# Side chains at the interface of a minibinder and a transcriptional repressor

The target is a transcriptional repressor from Actinomycetes.

Target sequence: MRGAALRVTRPRVAVLSAVHDHPHAETESIISVVREDLGEVSHQAVYDVLRALTAAGLVRRIQPAGSVARYEARVGDNHHHVVCRSCGAIADVDGAVGPAPCLTAADDAGYRIDEAEVIYWGRCPLC

Starting minibinder sequence: RLAAALEIRPGRYEMEVFNARSERVFEFSSLRELIRAARRAIREEGVEVVLLEDEDGGLLFFQVDPRGRLINYSSNSPELVEIMREILQ

Folding the sequences together gives this model.
């Protein structure tokens, strides 16, 4: 039981390291990387850690339409994503290129809008 | 300036440090002792990963290379980021 106290935060560090080292990883890939580091760990433990880290603002969950959830450690830097329609690969897009998009919120439903997510879709170089 | 900001944050900090062979957990109520221990872990003991947590739910994660230079970090606390910068000086 004494070793359990020293392992209270070990899953958090393993998950954070996995997300930093493998951008846009799916939960299953994160679990696999964490298991290489820690040995046995339950799916539920990794999900709980990912949820807590997302709520704390240390990682970001992204889930393009029709895709599984993925995680990244880049938070609050206003980057976007491009997704390959053929294989599902995701890459980061830093900043806007070309004409500024229309920032019109014709009906904001009374919300204070603080973020817009842009997802580009295309075909990656390997496809 | 940085030292003054750090001096007004008494409290408990939990620091967890990692390398390929070990993990260690520390608790500190002195920021000076925390910074000294983190520097020793990175410079002398080959630590690659540090996780800091304060009493208010502040979290800081950072990774360093073998020379002790910052690779990556993430945090929800500007104060903990300043502590990291002090550690890495």
């Amino acid at each position: 039981m004494r070793g359990a106290a020293l392992r209270v935060t070990r899953p958090r560090v393993a998950v954070l390291s996995a997300v930093h080292d493998h951008p846009h990883a799916e939960t299953e890939s994160i679990i696999s990387v964490v298991r290489e580091d820690l040995g046995e760990v339950s799916h539920q433990a990794v999900y709980d850690v990912l949820r807590a880290l997302t709520a704390a603002g240390l990682v970001r969950r992204i889930q393009p339409a029709g895709s599984v959830a993925r995680y990244e450690a880049r938070v609050g830097d206003n980057h976007h994503h491009v997704v390959c329609r053929s294989c599902g690969a995701i890459a980061d897009v830093d900043g806007a290129v070309g004409p500024a998009p229309c920032l019109t919120a014709a009906d904001d439903a009374g919300y204070r809008i603080d973020e817009a997510e842009v997802i580009y879709w295309g075909r990656c170089p390997l496809c | 300036r940085l030292a003054a900001a750090l001096e007004i944050r008494p409290g408990r900090y939990e620091m967890e440090v990692f390398n390929a062979r070990s993990e260690r957990v520390f608790e500190f109520s002195s920021l000076r002792e925390l910074i000294r221990a983190a520097r020793r872990a990175i410079r002398e003991e080959g630590v690659e990963v540090v996780l800091l947590e304060d009493e208010d739910g502040g979290l800081l994660f950072f990774q360093v290379d073998p020379r002790g230079r910052l690779i990556n970090y993430s945090s929800n606390s500007p104060e903990l980021v300043e502590i990291m910068r002090e550690i890495l000086q």

Every structure here is predicted, and every effect on binding is a computed judgment of the predicted interface rather than a measurement.

## The sheet opposite target His20 and Arg12

The first design carries F61N, on the binder's fourth strand, and computed binding falls far below that of the starting design. Binder Phe61 lays its ring against Leu16, Ser17 and His20 on a target helix. Asparagine is smaller and polar, so it probably cannot cover that surface as the ring does. The variant cannot be placed reliably on the target, which leaves its contacts unknown.

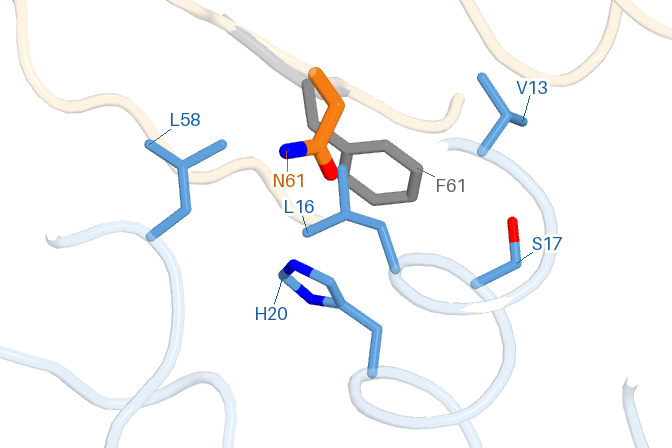
F61N, with the variant laid onto the earlier design's pose, showing the old side chain in gray, the new one in orange, and target Val13, Leu16, Ser17, His20 and Leu58 in blue. Only one of the repeated predictions is pictured each time, with dashes for its possible hydrogen bonds; the text goes by what most predictions agree on, which may be fewer bonds.

On the fifth strand, S74N is computed to be strongly unfavorable. The hydroxyl of binder Ser74 forms a hydrogen bond with target His20, whereas the asparagine variant has no dependable binding arrangement. An amide can form hydrogen bonds too, so the difficulty may lie in its extra size or different geometry.

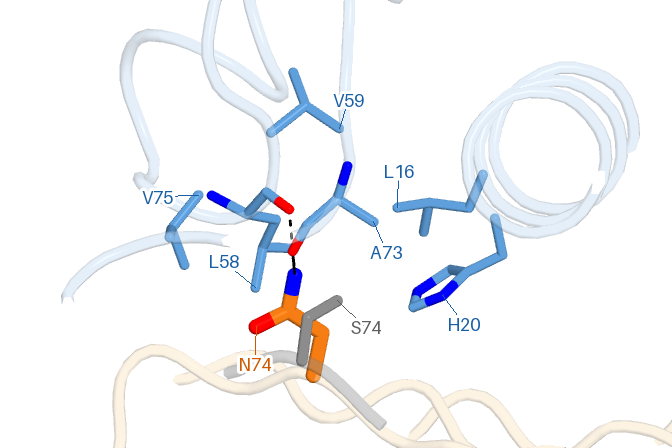
S74N among target residues including Leu16, His20, Leu58 and Ala73.

E53P, on the third strand, comes out far behind the starting design in the prediction. Binder Glu53 makes a salt bridge with target Arg12, and with proline no trustworthy complex emerges. Proline removes the negative charge, but it also lacks the backbone NH that strands use to pair. Either change could be responsible.

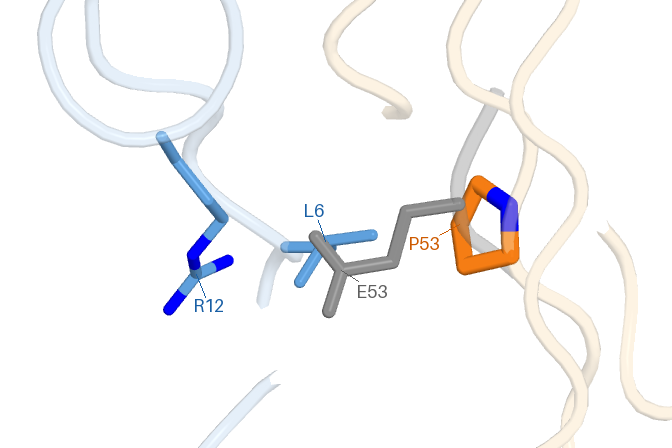
E53P with target Leu6 and Arg12.

The next design, S74F, is expected to hurt binding severely. It exchanges the hydroxyl that bonds to target His20 for a large aromatic ring, and the binder's placement becomes uncertain. A polar and a nonpolar replacement have now both fared badly here. Both are larger than serine, which suggests that space is tight.

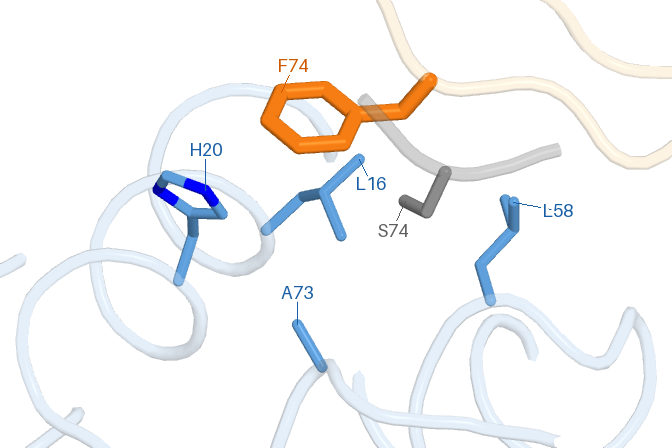
S74F beside target Leu16, His20, Leu58 and Ala73.

## Along the binder's third, fourth and fifth strands

With D54S, computed binding stays about the same. Binder position 54 follows Glu53 on the third strand, yet neither aspartate nor serine keeps a consistent contact with the target. Consecutive side chains in a strand usually point to opposite faces of the sheet, so neighbors can have very different roles. The starting design remains the best design so far.

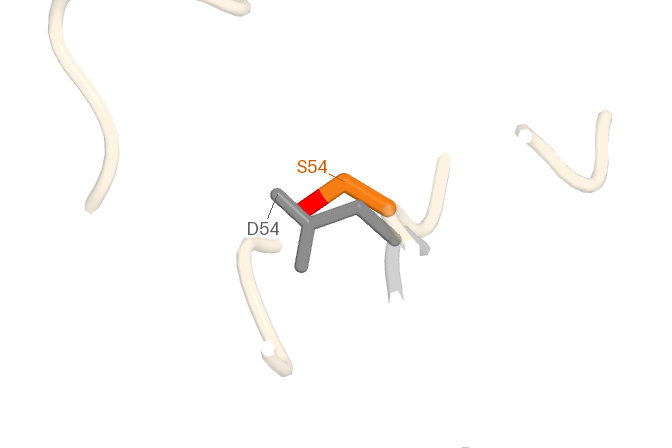
D54S, with no target residue near enough to be drawn.

Y73L, on the fifth strand, underperforms in silico. Binder Tyr73 only grazes target His20, and leucine does the same. Elsewhere, binder Glu14 gains a salt bridge to target Arg7, and binder Glu23 gains a hydrogen bond to target Thr9. These contacts do not explain the decline, but they show that added interactions need not mean a better design.

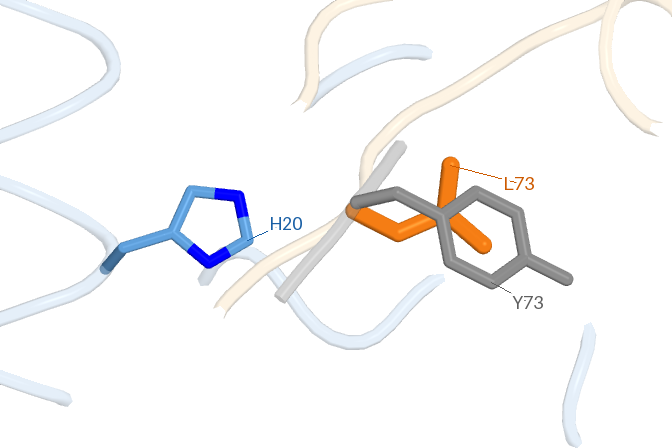
Y73L next to target His20.

The fourth-strand mutation L59I makes no appreciable difference to predicted binding. Binder Leu59 rests against Leu58 in a target loop, and isoleucine preserves that contact. The two side chains match in size and are both hydrophobic, so this spot appears tolerant of a change in branching. Leucine is retained.

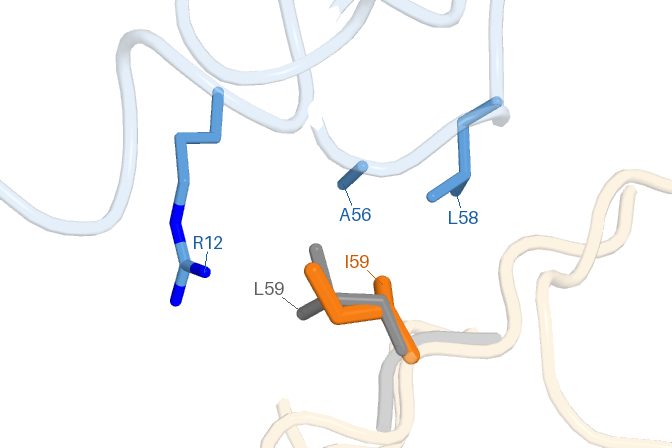
L59I with target Arg12, Ala56 and Leu58.

L51K, on the third strand, comes out about level with the starting design in the prediction. Binder Leu51 makes a hydrophobic contact with target Val13. Lysine instead lies against target Val8 and donates a hydrogen bond to the backbone of target Leu6, and the binder shifts. Its Glu16 now touches target Arg7 and Val8 and bonds to the latter's backbone.

In exchange, binder Glu53 loses its salt bridge to target Arg12, binder Phe61 leaves target Ser17, and binder Asn76 no longer leans on target Leu58. The gains may simply offset the losses. The mutation is not carried forward.

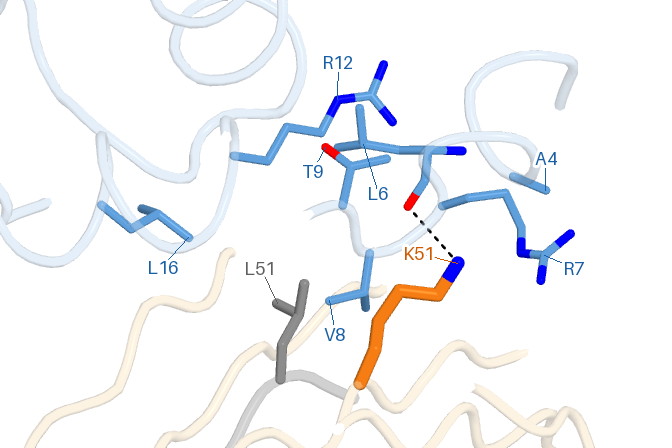
L51K among target residues including Leu6, Arg7, Val8 and Arg12.

## Around target Arg10 and Arg12

Computed binding goes up with E23D, on the second strand. Binder Glu23 lies along target Arg10 and forms a salt bridge with it. Aspartate has the same charge but is one methylene shorter, and in this model it hardly reaches that arginine. Meanwhile, binder Val49 comes into contact with target Val13.

The shorter side chain may let the sheet settle more comfortably against the helix, although the weakened local contact offers no explanation by itself. This becomes the best design so far, and E23D is carried forward.

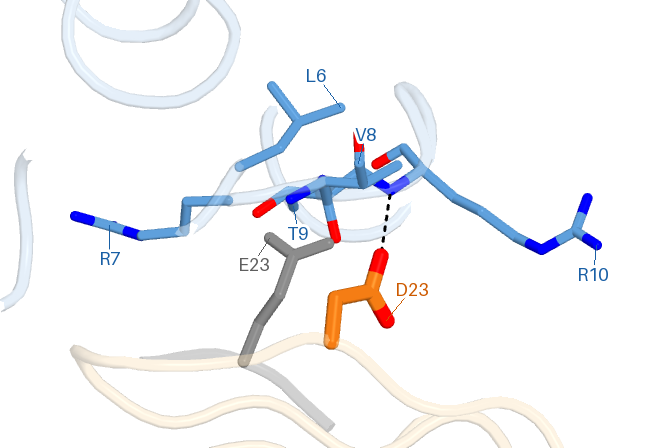
E23D beside the target stretch from Leu6 to Arg10.

Adding E53D brings computed binding down from that of the best design so far. Binder Asp53 still forms the salt bridge with target Arg12 that glutamate makes, so the presence of a charge pair is not the whole story. Glutamate's extra reach plausibly allows a better geometry, and it is kept. The same chemical substitution has thus had opposite effects at two positions.

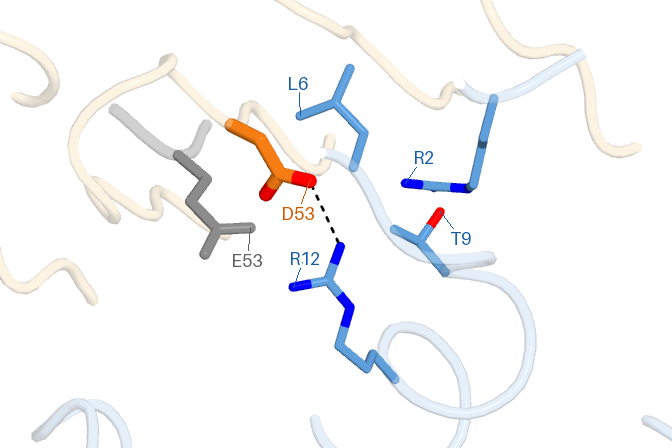
E53D with target Arg2, Leu6, Thr9 and Arg12.

S22T, on the second strand, is computed to be neutral. Neither serine nor threonine at binder position 22 has a lasting contact with the target, so the added methyl group presumably has little to gain or disturb at the interface. Serine stays.

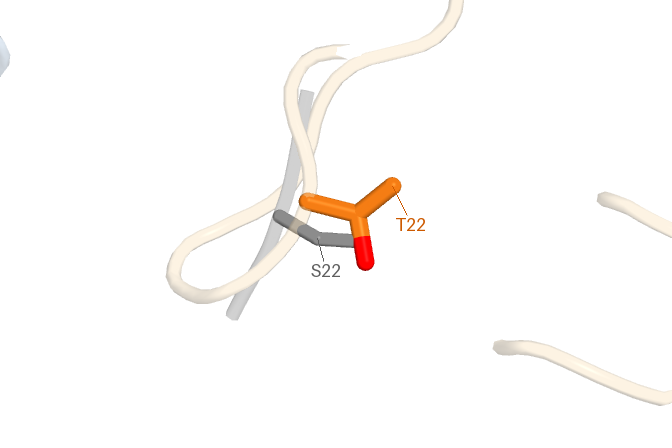
S22T, with no target residue within drawing range.

The design with E53R underperforms in silico by a wide margin. A positive side chain replaces the acid that pairs with target Arg12, and the new arginine merely brushes target Leu6. The binder moves, bringing its Glu16, Phe18 and Leu51 against target Val8. Binder Leu51 loses target Arg12 and Val13, and binder Phe61 loses target Ser17. Removing the salt bridge probably loosens the original arrangement, and repulsion between like charges may add to the cost.

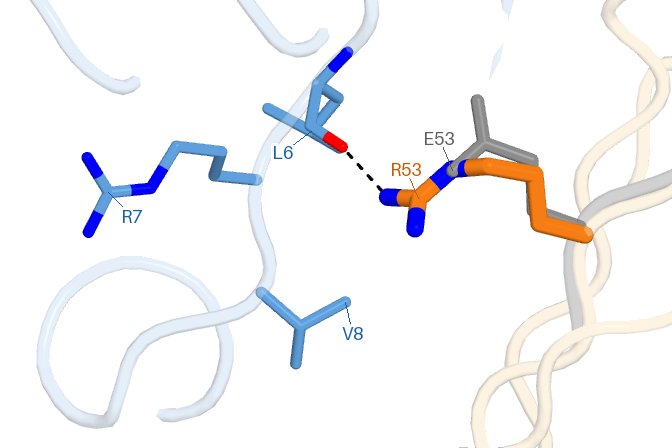
E53R with target Leu6, Arg7 and Val8, the old binder laid onto the new pose.

## The charges at target Asp21 and Arg12

Q63R, on the fourth strand, is expected neither to help nor to hurt binding. In the best design so far, binder Gln63 forms a hydrogen bond with target Asp21. Arginine makes this a salt bridge and also touches target Ser17. The apparent upgrade may be canceled by the cost of stripping water from the charges and ordering a long side chain. Glutamine is retained.

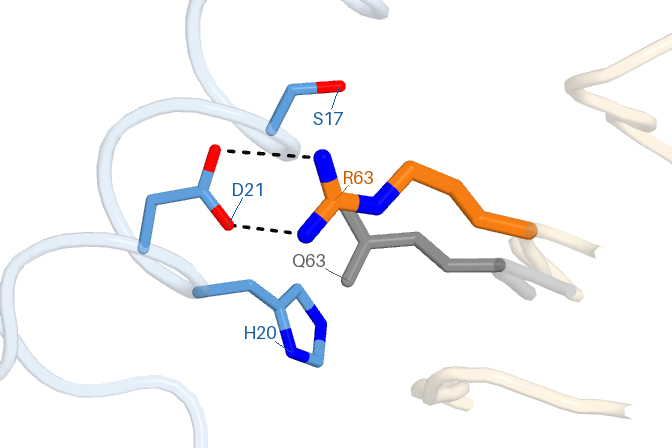
Q63R near target Ser17, His20 and Asp21.

With E53M, computed binding drops steeply. Methionine is roughly as long as glutamate but uncharged, and it meets target Val8 instead of pairing with target Arg12. The binder shifts, and its Phe61 again parts from target Ser17. Since no positive charge is introduced, losing the acid seems sufficient to cause a large setback.

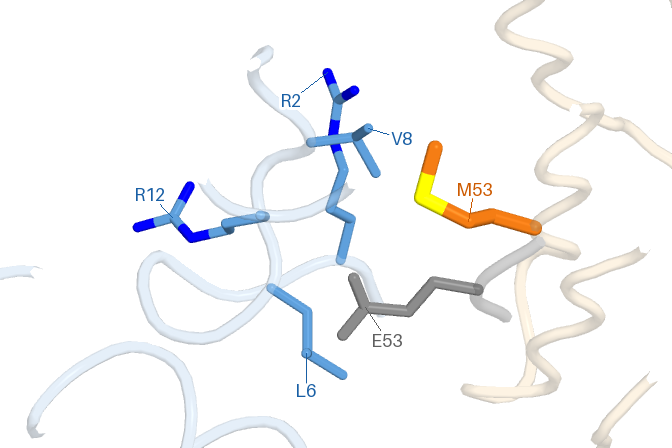
E53M with target Arg2, Leu6, Val8 and Arg12.

E53K is computed to be highly unfavorable. The salt bridge to target Arg12 disappears, and lysine finds no stable partner on the target. In the displaced binder, Ser74 touches target Leu58 and bonds to its backbone, while binder Leu51 loses target Arg12 and binder Asn76 loses its packing with target Leu58. As with arginine and methionine, the result fits a need for negative charge here.

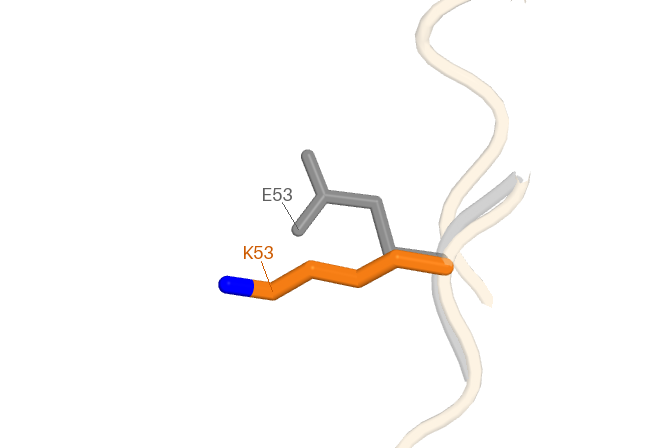
E53K, with the old binder laid onto the new pose and no target residue close enough to be drawn.

## The target's Leu58 loop and the nearby helix

L59F comes out far behind the best design so far in the prediction. Binder Leu59 sits against target Leu58, but the phenylalanine variant yields no reliable complex to inspect. Given that isoleucine is tolerated, the likely problem is the bulk or flat shape of the ring. A hydrophobic contact does not necessarily improve with a larger side chain.

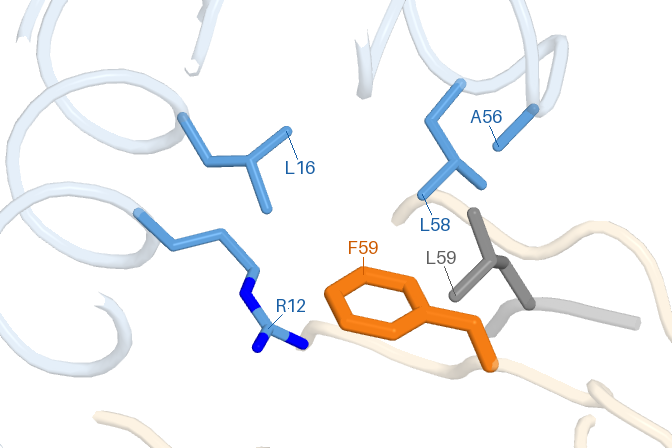
L59F with target Arg12, Leu16, Ala56 and Leu58.

E53F is expected to hurt binding greatly. Phenylalanine cannot replace the salt bridge to target Arg12, and the binder's position is left unresolved. Unlike proline, phenylalanine is generally at home in a strand, so the missing acid is again the simplest explanation.

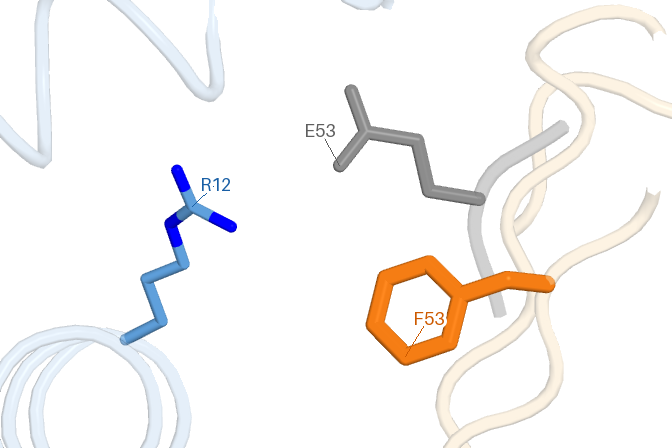
E53F beside target Arg12.

N72S, on the fifth strand, outperforms the best design so far in silico. Binder Asn72 simply rests against target His20, whereas serine forms a hydrogen bond with it. Binder Ser74 also gains a hydrogen bond to the backbone of target Leu58, although binder Val49 loses its contact with target Val13. The smaller side chain may let this strand approach at a distance better suited to hydrogen bonding. The mutation is kept.

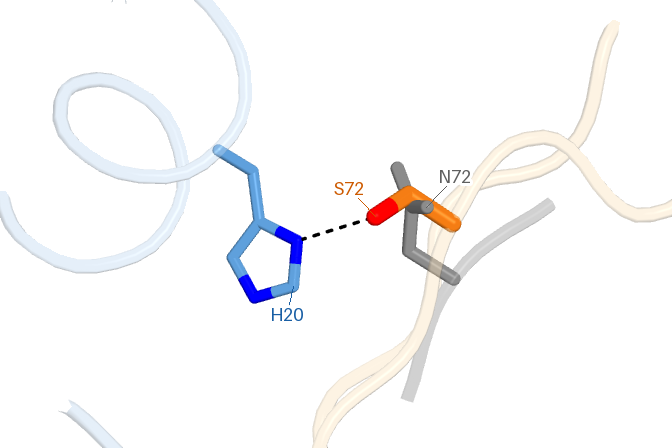
N72S next to target His20.

## The interface as a whole

The best design overall combines E23D and N72S, and it comes out ahead of the starting design with a confidently predicted interface.

Final sequence: RLAAALEIRPGRYEMEVFNARSDRVFEFSSLRELIRAARRAIREEGVEVVLLEDEDGGLLFFQVDPRGRLISYSSNSPELVEIMREILQ

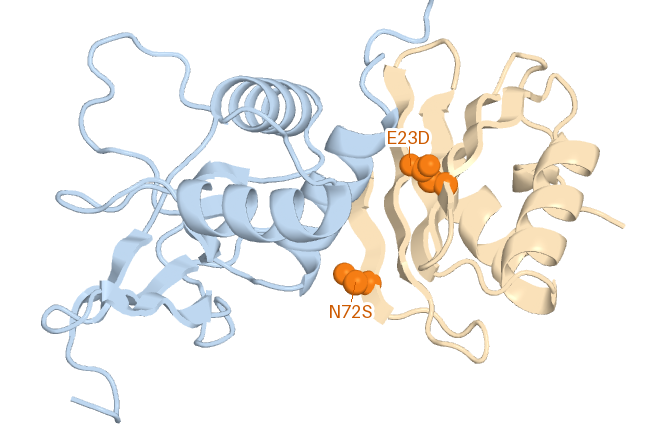
The whole final complex, with the target in pale blue, the binder in pale orange, and the side chains changed by E23D and N72S as orange spheres.

The predictions favor a sheet that presents well-fitted hydrophobic side chains to the target's helix and neighboring loop. Binder Phe61 covers target Leu16, Ser17 and His20, and a small polar replacement is very costly. Binder position 59 suits leucine or isoleucine against target Leu58, but not phenylalanine. Binder Leu51 lies against target Arg12 and Val13, though lysine is tolerated with a shift in placement.

Around target His20, the predictions favor small hydroxyl side chains. Binder Ser72 and Ser74 both bond to the histidine, and Ser74 also reaches the backbone of target Leu58. Further hydrogen bonds join binder Gln63 to target Asp21 and binder Asn76 to the backbone of target Ala56. Tyrosine is preferred over leucine at binder position 73, despite its slight contact.

Opposite the target's arginines, the predictions favor acids of the appropriate length. Aspartate is preferred at binder position 23, and in the final model it does form a salt bridge with target Arg10. Binder Glu16 and Glu53 both pair with target Arg12. Glutamate beats every replacement tried at position 53, even though L51K suggests that a rearranged interface can compensate for losing its bridge.

The changes to avoid, according to these predictions, are removing or reversing the charge at binder position 53, giving up the ring at position 61, and adding bulk at positions 59 or 74.